# Redesigning a minibinder against a TfoX N-terminal domain-containing protein

The target is a TfoX N-terminal domain-containing protein from Hyphomicrobiales.

Target sequence: MGVSETAKALFDKLVHQQGDKLGVDVGKMLHADALRVAGKGFAFATGDRIVMKLPKERIDELEGEGVGERMTMGSGLKQRTMREWIAIPCDEDEACLELADEARRFVQSL

Starting binder: SEEEKEEKRAQMIAELSDISSEFISAEKKGKGPEVAGEVIKKIVEVYRNNGLKVKDEKVEEYEALLKKKGSKALNKIFDDILNNN

The predicted pose of the binder on its target:
Amino acid sequence: MGVSETAKALFDKLVHQQGDKLGVDVGKMLHADALRVAGKGFAFATGDRIVMKLPKERIDELEGEGVGERMTMGSGLKQRTMREWIAIPCDEDEACLELADEARRFVQSL
Amino acid sequence: SEEEKEEKRAQMIAELSDISSEFISAEKKGKGPEVAGEVIKKIVEVYRNNGLKVKDEKVEEYEALLKKKGSKALNKIFDDILNNN
């Protein structure tokens, strides 16, 4: 209910693209499906967006290019950034496919 | 609002995923039991900071479970916290 039809369809496409990679599966987190590598989450859908874990410097680049927005924690004056999570609009499907592979490799290296 | 609730849920998913990954990495290095208590405290803090209740006796129970069962206990702990709220 908190994930749009378009975002869900794109996430399913990411699952198909990543499913053959070593150690990749889908797991539950707060009733949401998340792509994982070796048990470590690297992508999930929310609203109209795909959220991915990427290096801080890579997210800086992507924000500068207007591709997505770094996630934040809290609200109002207590809001803070999540350094390694970016939310990408689900209409950026080519970017999401390429970046999901980057996210898998990053998380796998951790 | 409903948008605010979904945004908070997404933030929690990302933060809990980071903590879970931290534990799994430590577990692969043979340090799972050593960090289990700290990991549970971080998890509980995420829930409490987002207005969900986690009773002190449950914290002790979750620490023991994670230490004993390792990373496969994580989803059960997350589900138990949600079921009690």

Every structure and outcome here is a computed prediction, not a laboratory measurement.

## 1. Ala14 and Ile24

Given serine in place of Ala14 and valine in place of Ile24, both on the binder's first helix, the mutant is expected to bind less well than the starting design. Position 14 keeps target Met82 and Trp85 but loses Phe44, while position 24 keeps target Lys40 but loses Gly39. Either added polarity or a shortened side chain could be responsible. The starting design remains the current lead.

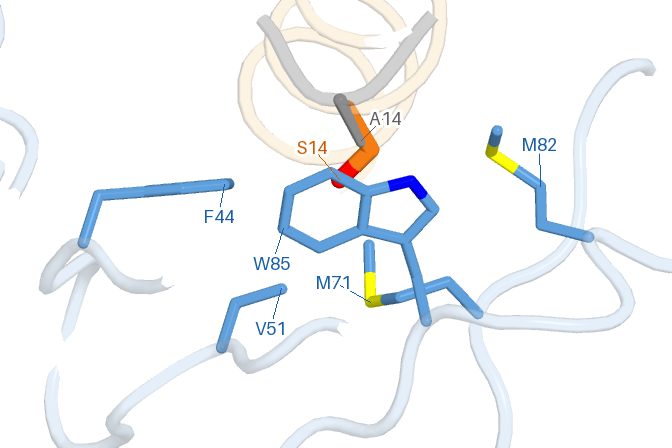
Serine in place of Ala14, with the old side chain gray, the new one orange, and target residues, including Phe44, Met82 and Trp85, blue. Dashes in these pictures mark polar contacts in a single prediction; the text goes by what most predictions agree on, which may be fewer bonds.

## 2. Ala14

Next comes valine in place of Ala14, and the predicted verdict is neutral. Valine still rests against target Phe44 and Trp85, exchanging Met82 for Met71. One hydrophobic contact seems to substitute for another, and the lead keeps alanine.

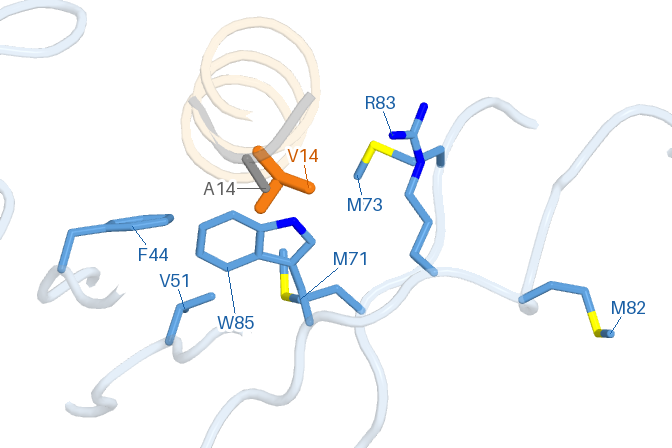
Valine in place of Ala14, near target Phe44, Met71, Met82 and Trp85.

## 3. Ala14

Against the current lead, glycine in place of Ala14 likely ties on predicted binding. Without the methyl group, the residue only grazes target Phe44, Met82 and Trp85, suggesting that this packing contributes little. Alanine stays.

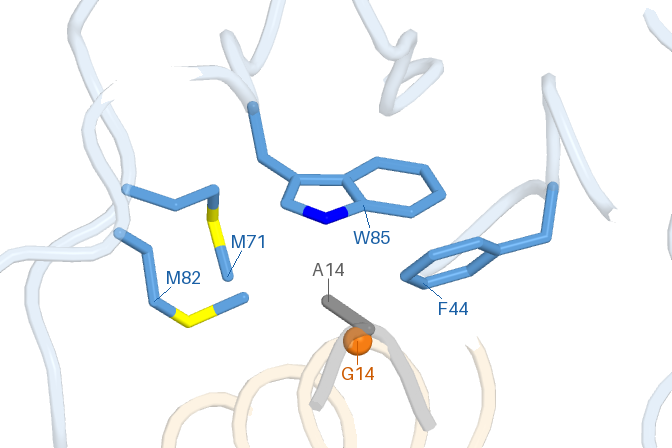
Glycine in place of Ala14, near target Phe44, Met82 and Trp85.

## 4. Ala10

With valine in place of Ala10, on the first helix, binding is expected to fall short of the lead's. Valine retains target Phe44 and Thr46 and adds Met71. However, binder Glu6, Met12 and Ala14 lose touch with target Gly2, Leu30 and Phe44, respectively. The branched side chain may wedge its neighbors away.

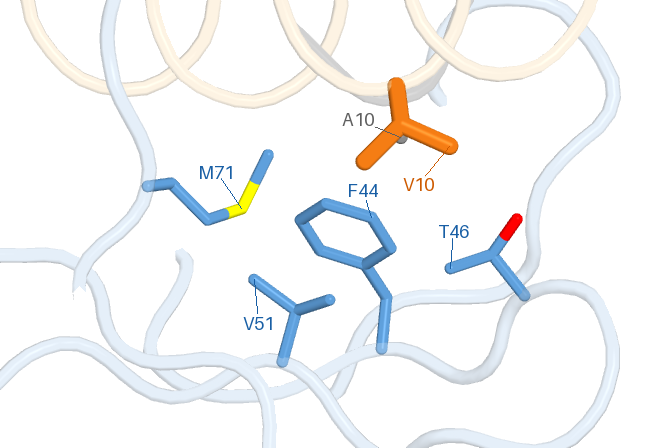
Valine in place of Ala10, near target Phe44, Thr46 and Met71.

## 5. Ala10

For tryptophan in place of Ala10, the verdict is a large predicted loss. The ring meets target Thr46 and Met71 instead of Phe44 and Thr46, and binder Ile13 parts from target Met29. As with valine, there appears to be too little room.

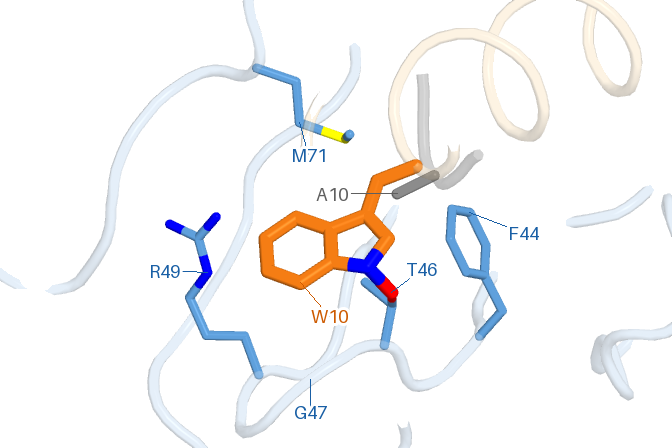
Tryptophan in place of Ala10, near target Phe44, Thr46 and Met71.

## 6. Asn75

Against the current lead, alanine in place of Asn75, on the fourth helix, likely wins on predicted binding. Asparagine only brushes target Lys28 and Arg36, and alanine makes no lasting contact, so the contacts do not explain the gain. Alanine's preference for helices may steady the binder. This mutant becomes the current lead.

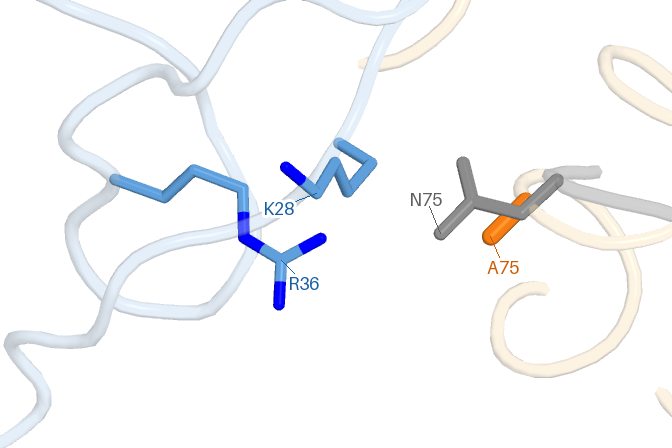
Alanine in place of Asn75, with target Lys28 and Arg36.

## 7. Gln11 and Ser20

Given asparagine in place of Gln11 and aspartate in place of Ser20, this first-helix mutant is expected to match the lead in binding. The shorter amide preserves the hydrogen bond to the backbone of target Thr72 but no longer reaches Met73. Position 20 trades a glancing contact with target Met29 for one with Gly39. Neither mutation is kept.

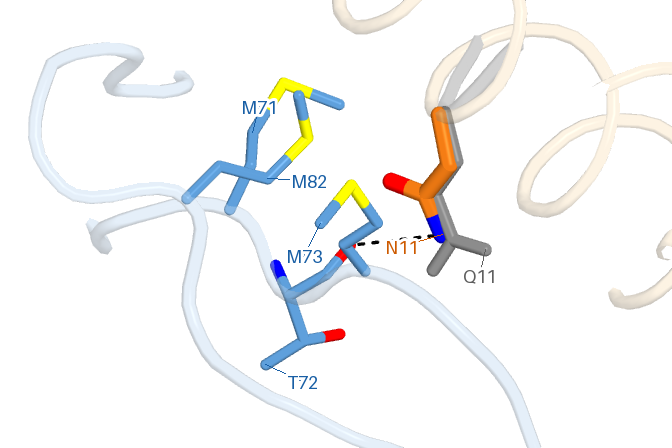
Asparagine in place of Gln11, near target Thr72 and Met73.

## 8. Ile24

Tyrosine in place of Ile24 brings a large predicted loss. Both side chains lie against target Gly39 and Lys40, so the contacts leave the result unexplained. A long aromatic group may fit this surface less well than a compact aliphatic one.

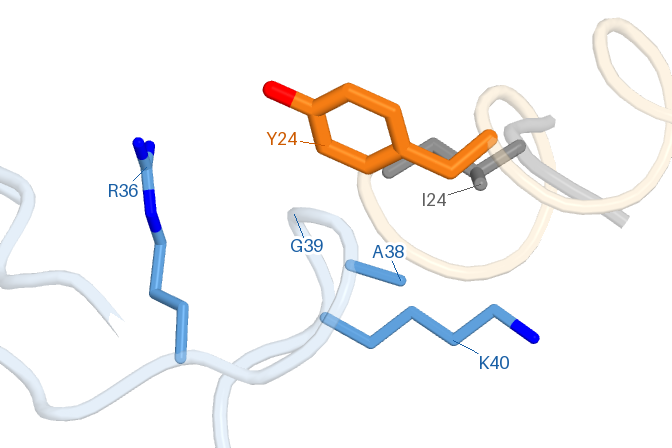
Tyrosine in place of Ile24, near target Gly39 and Lys40.

## 9. Arg9

Against the current lead, tyrosine in place of Arg9, on the first helix, likely loses heavily on modelled binding. In the lead, arginine lies along target Leu30 and hydrogen-bonds to its backbone. The mutant docks differently, with tyrosine against target Met73, Arg80 and Met82. Arginine's long reach and hydrogen-bond donors may help fix the binder's orientation.

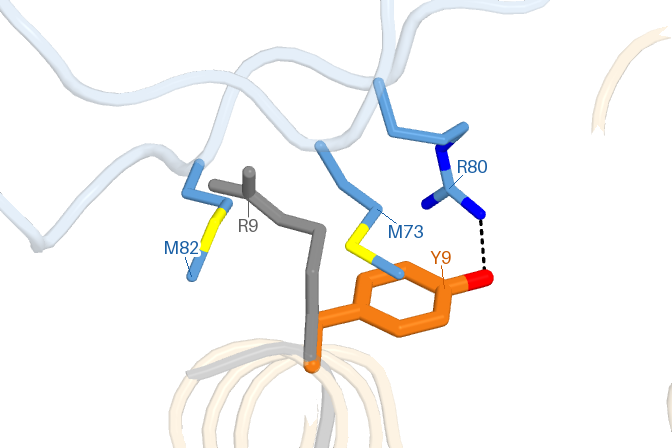
Tyrosine in place of Arg9, near target Met73, Arg80 and Met82, with the old binder overlaid on the new pose.

## 10. Ile13 and Ser20

Given valine in place of Ile13 and phenylalanine in place of Ser20, this first-helix mutant is expected to bind far less well than the lead. Valine keeps target Met29, Leu30 and Phe44 and adds Ala32, while position 20 moves from grazing target Met29 to pressing on Gly39. Binder Arg9 loses its hydrogen bond to target Leu30, and binder Leu16 leaves target Met29. These indirect losses may matter most, but neither mutation can be blamed alone.

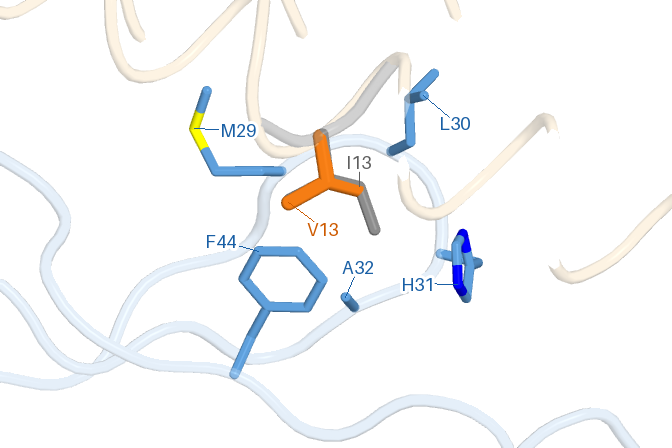
Valine in place of Ile13, near target Met29, Leu30, Ala32 and Phe44.

## 11. Ser25

For threonine in place of Ser25, late in the first helix, the predicted verdict is neutral. Both residues offer a hydroxyl and hydrogen-bond to target Lys40, so the extra methyl seems unimportant. The lead keeps serine.

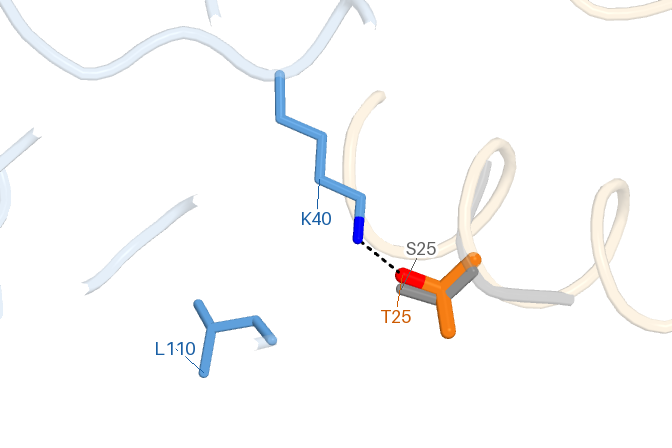
Threonine in place of Ser25, near target Lys40 and Leu110.

## 12. Leu82

Against the current lead, phenylalanine in place of Leu82, on the fourth helix, likely ties on computed binding. Leucine touches target Leu30 and His31, whereas phenylalanine touches only His31. Either hydrophobic residue appears acceptable, and leucine stays.

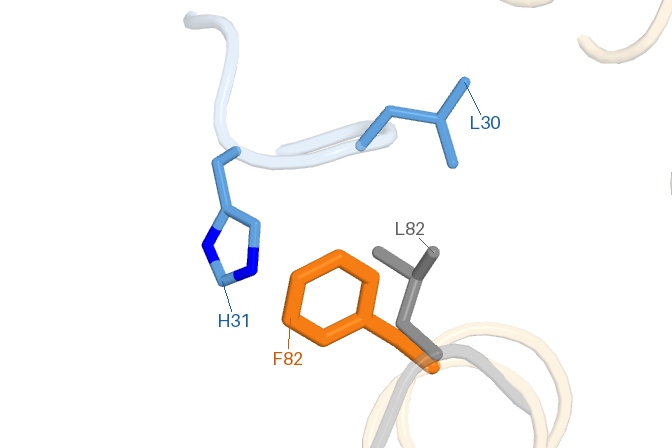
Phenylalanine in place of Leu82, near target Leu30 and His31.

## 13. Arg9 and Leu16

With leucine in place of Arg9 and alanine in place of Leu16, both on the first helix, binding is expected to fall far short of the lead's. Leucine's side chain cannot hydrogen-bond to target Leu30 and finds no stable partner. Alanine keeps target Leu30 but loses Met29. The binder shifts, separating its Glu6 from target Gly2 and Thr46, and its Ile13 from target Met29. Lost polar anchoring, reduced hydrophobic bulk or both could be the cause.

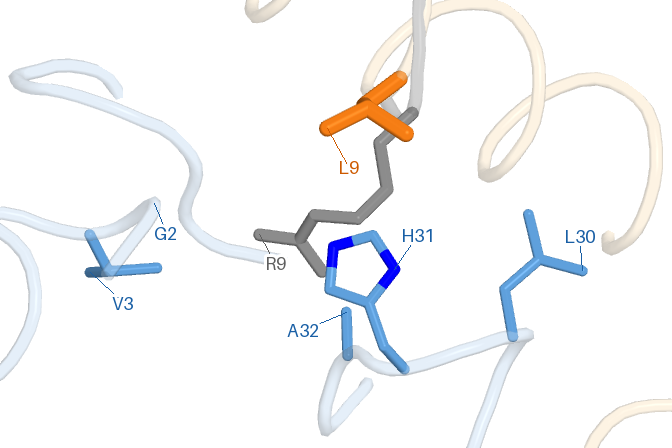
Leucine in place of Arg9, near target Gly2, Leu30 and His31.

## 14. Arg9 and Ile24

Next are glutamate in place of Arg9 and leucine in place of Ile24, and the verdict is a predicted loss. Glutamate gives up the backbone hydrogen bond and only skims target Met1, Leu30 and His31, while leucine retains target Gly39 and Lys40. Binder Glu6 also loses its hydrogen bond to target Thr46.

Meanwhile, binder Glu7 gains a salt bridge with target Arg49, and binder Lys28 no longer sits near the like charge of target Lys40. These apparently fail to compensate. The contacts point toward position 9, though its effect is not isolated.

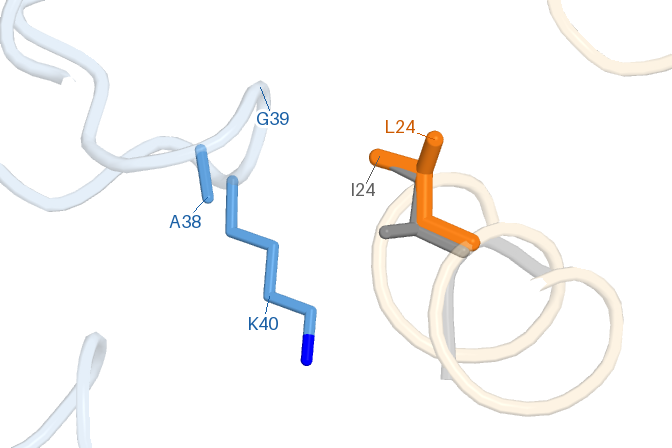
Leucine in place of Ile24, near target Ala38, Gly39 and Lys40.

## 15. Ala10

Against the current lead, tyrosine in place of Ala10 likely loses by a wide margin on predicted binding. Tyrosine adds a hydrogen bond to target Thr46 and gives up Phe44. Together with valine and tryptophan, it suggests a size limit that a new hydrogen bond cannot offset.

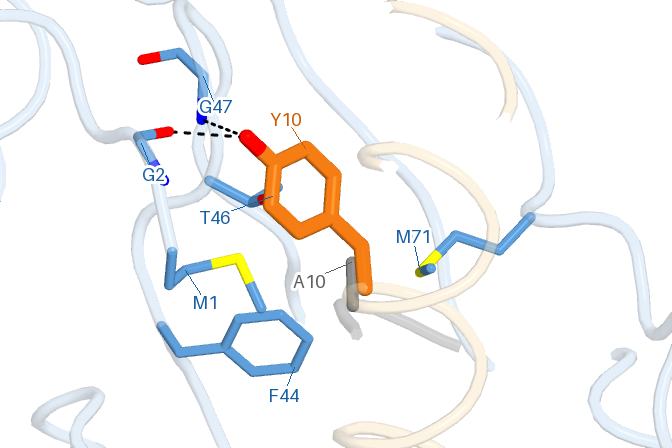
Tyrosine in place of Ala10, near target Phe44 and Thr46.

## 16. Glu15 and Ser21

Given glutamine in place of Glu15 and asparagine in place of Ser21, this first-helix mutant is expected to surpass the lead in binding. Glutamine keeps target Met73 and adds Met82, perhaps because a neutral amide suits methionines better than a charge does. Asparagine keeps target Lys40 and gains a hydrogen bond to the backbone of Gly41.

Elsewhere, binder Glu7 forms a salt bridge with target Arg49, and binder Gln11 gains a hydrogen bond to target Thr72. Binder Ser25 switches its hydrogen bond from target Lys40 to the backbone of Leu110, while binder Ala10 leaves target Phe44. Neither mutation can take sole credit, and both are kept.

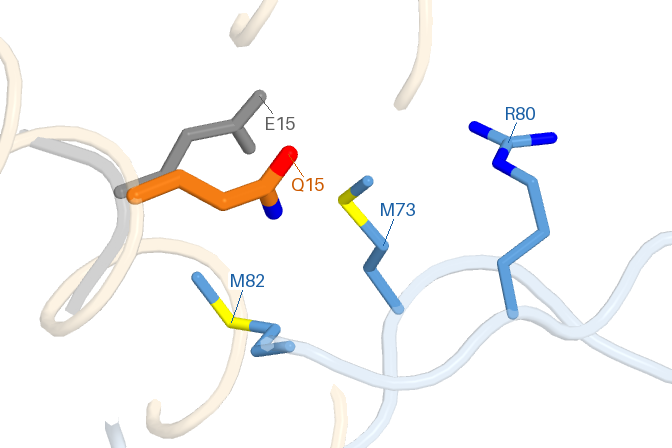
Glutamine in place of Glu15, near target Met73, Arg80 and Met82.

## The resulting design

The best design carries alanine in place of Asn75, glutamine in place of Glu15 and asparagine in place of Ser21. It is predicted to bind far better than the starting design, with a confidently modelled interface.

Final binder: SEEEKEEKRAQMIAQLSDISNEFISAEKKGKGPEVAGEVIKKIVEVYRNNGLKVKDEKVEEYEALLKKKGSKALAKIFDDILNNN

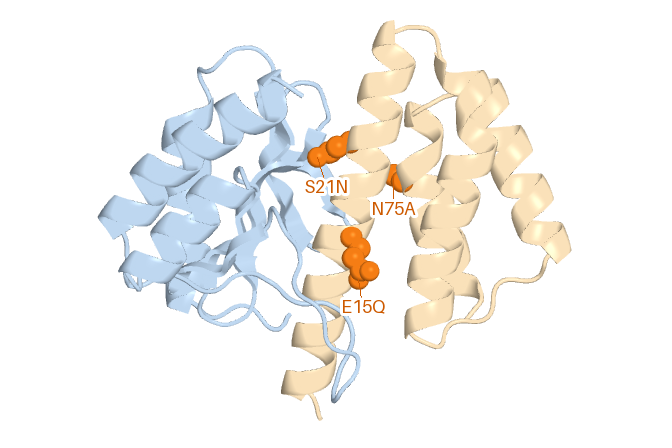
The final complex, with the target pale blue, the binder pale orange and the mutated side chains as orange spheres.

## What this target wants

The predictions favor an interface carried by the binder's first helix. Its hydrophobic Met12, Ile13 and Leu16 cover the target patch formed by Met29, Leu30 and Phe44, supported by binder Tyr47, Phe78 and Leu82 from other helices. Alanine is favored at binder position 10 and isoleucine at 24, while position 14 accepts glycine, alanine or valine.

Around this patch, the predictions favor polar side chains that reach the target's backbone: binder Arg9 to target Met1 and Leu30, an amide at binder position 11 to target Thr72, and binder Asn21, introduced together with Gln15, to target Gly41. Binder Glu6, Glu7 and Asp18 pair with target Thr46, Arg49 and Lys53, respectively, although no mutant tests them. Away from direct contact, alanine is favored over asparagine at binder position 75.

The changes to avoid in the binder, according to the predictions, are added bulk at position 10, tyrosine at 24 and replacement of Arg9. The unfavorable pairs also warrant caution: serine at 14 with valine at 24, valine at 13 with phenylalanine at 20, and alanine at 16 with leucine at 9.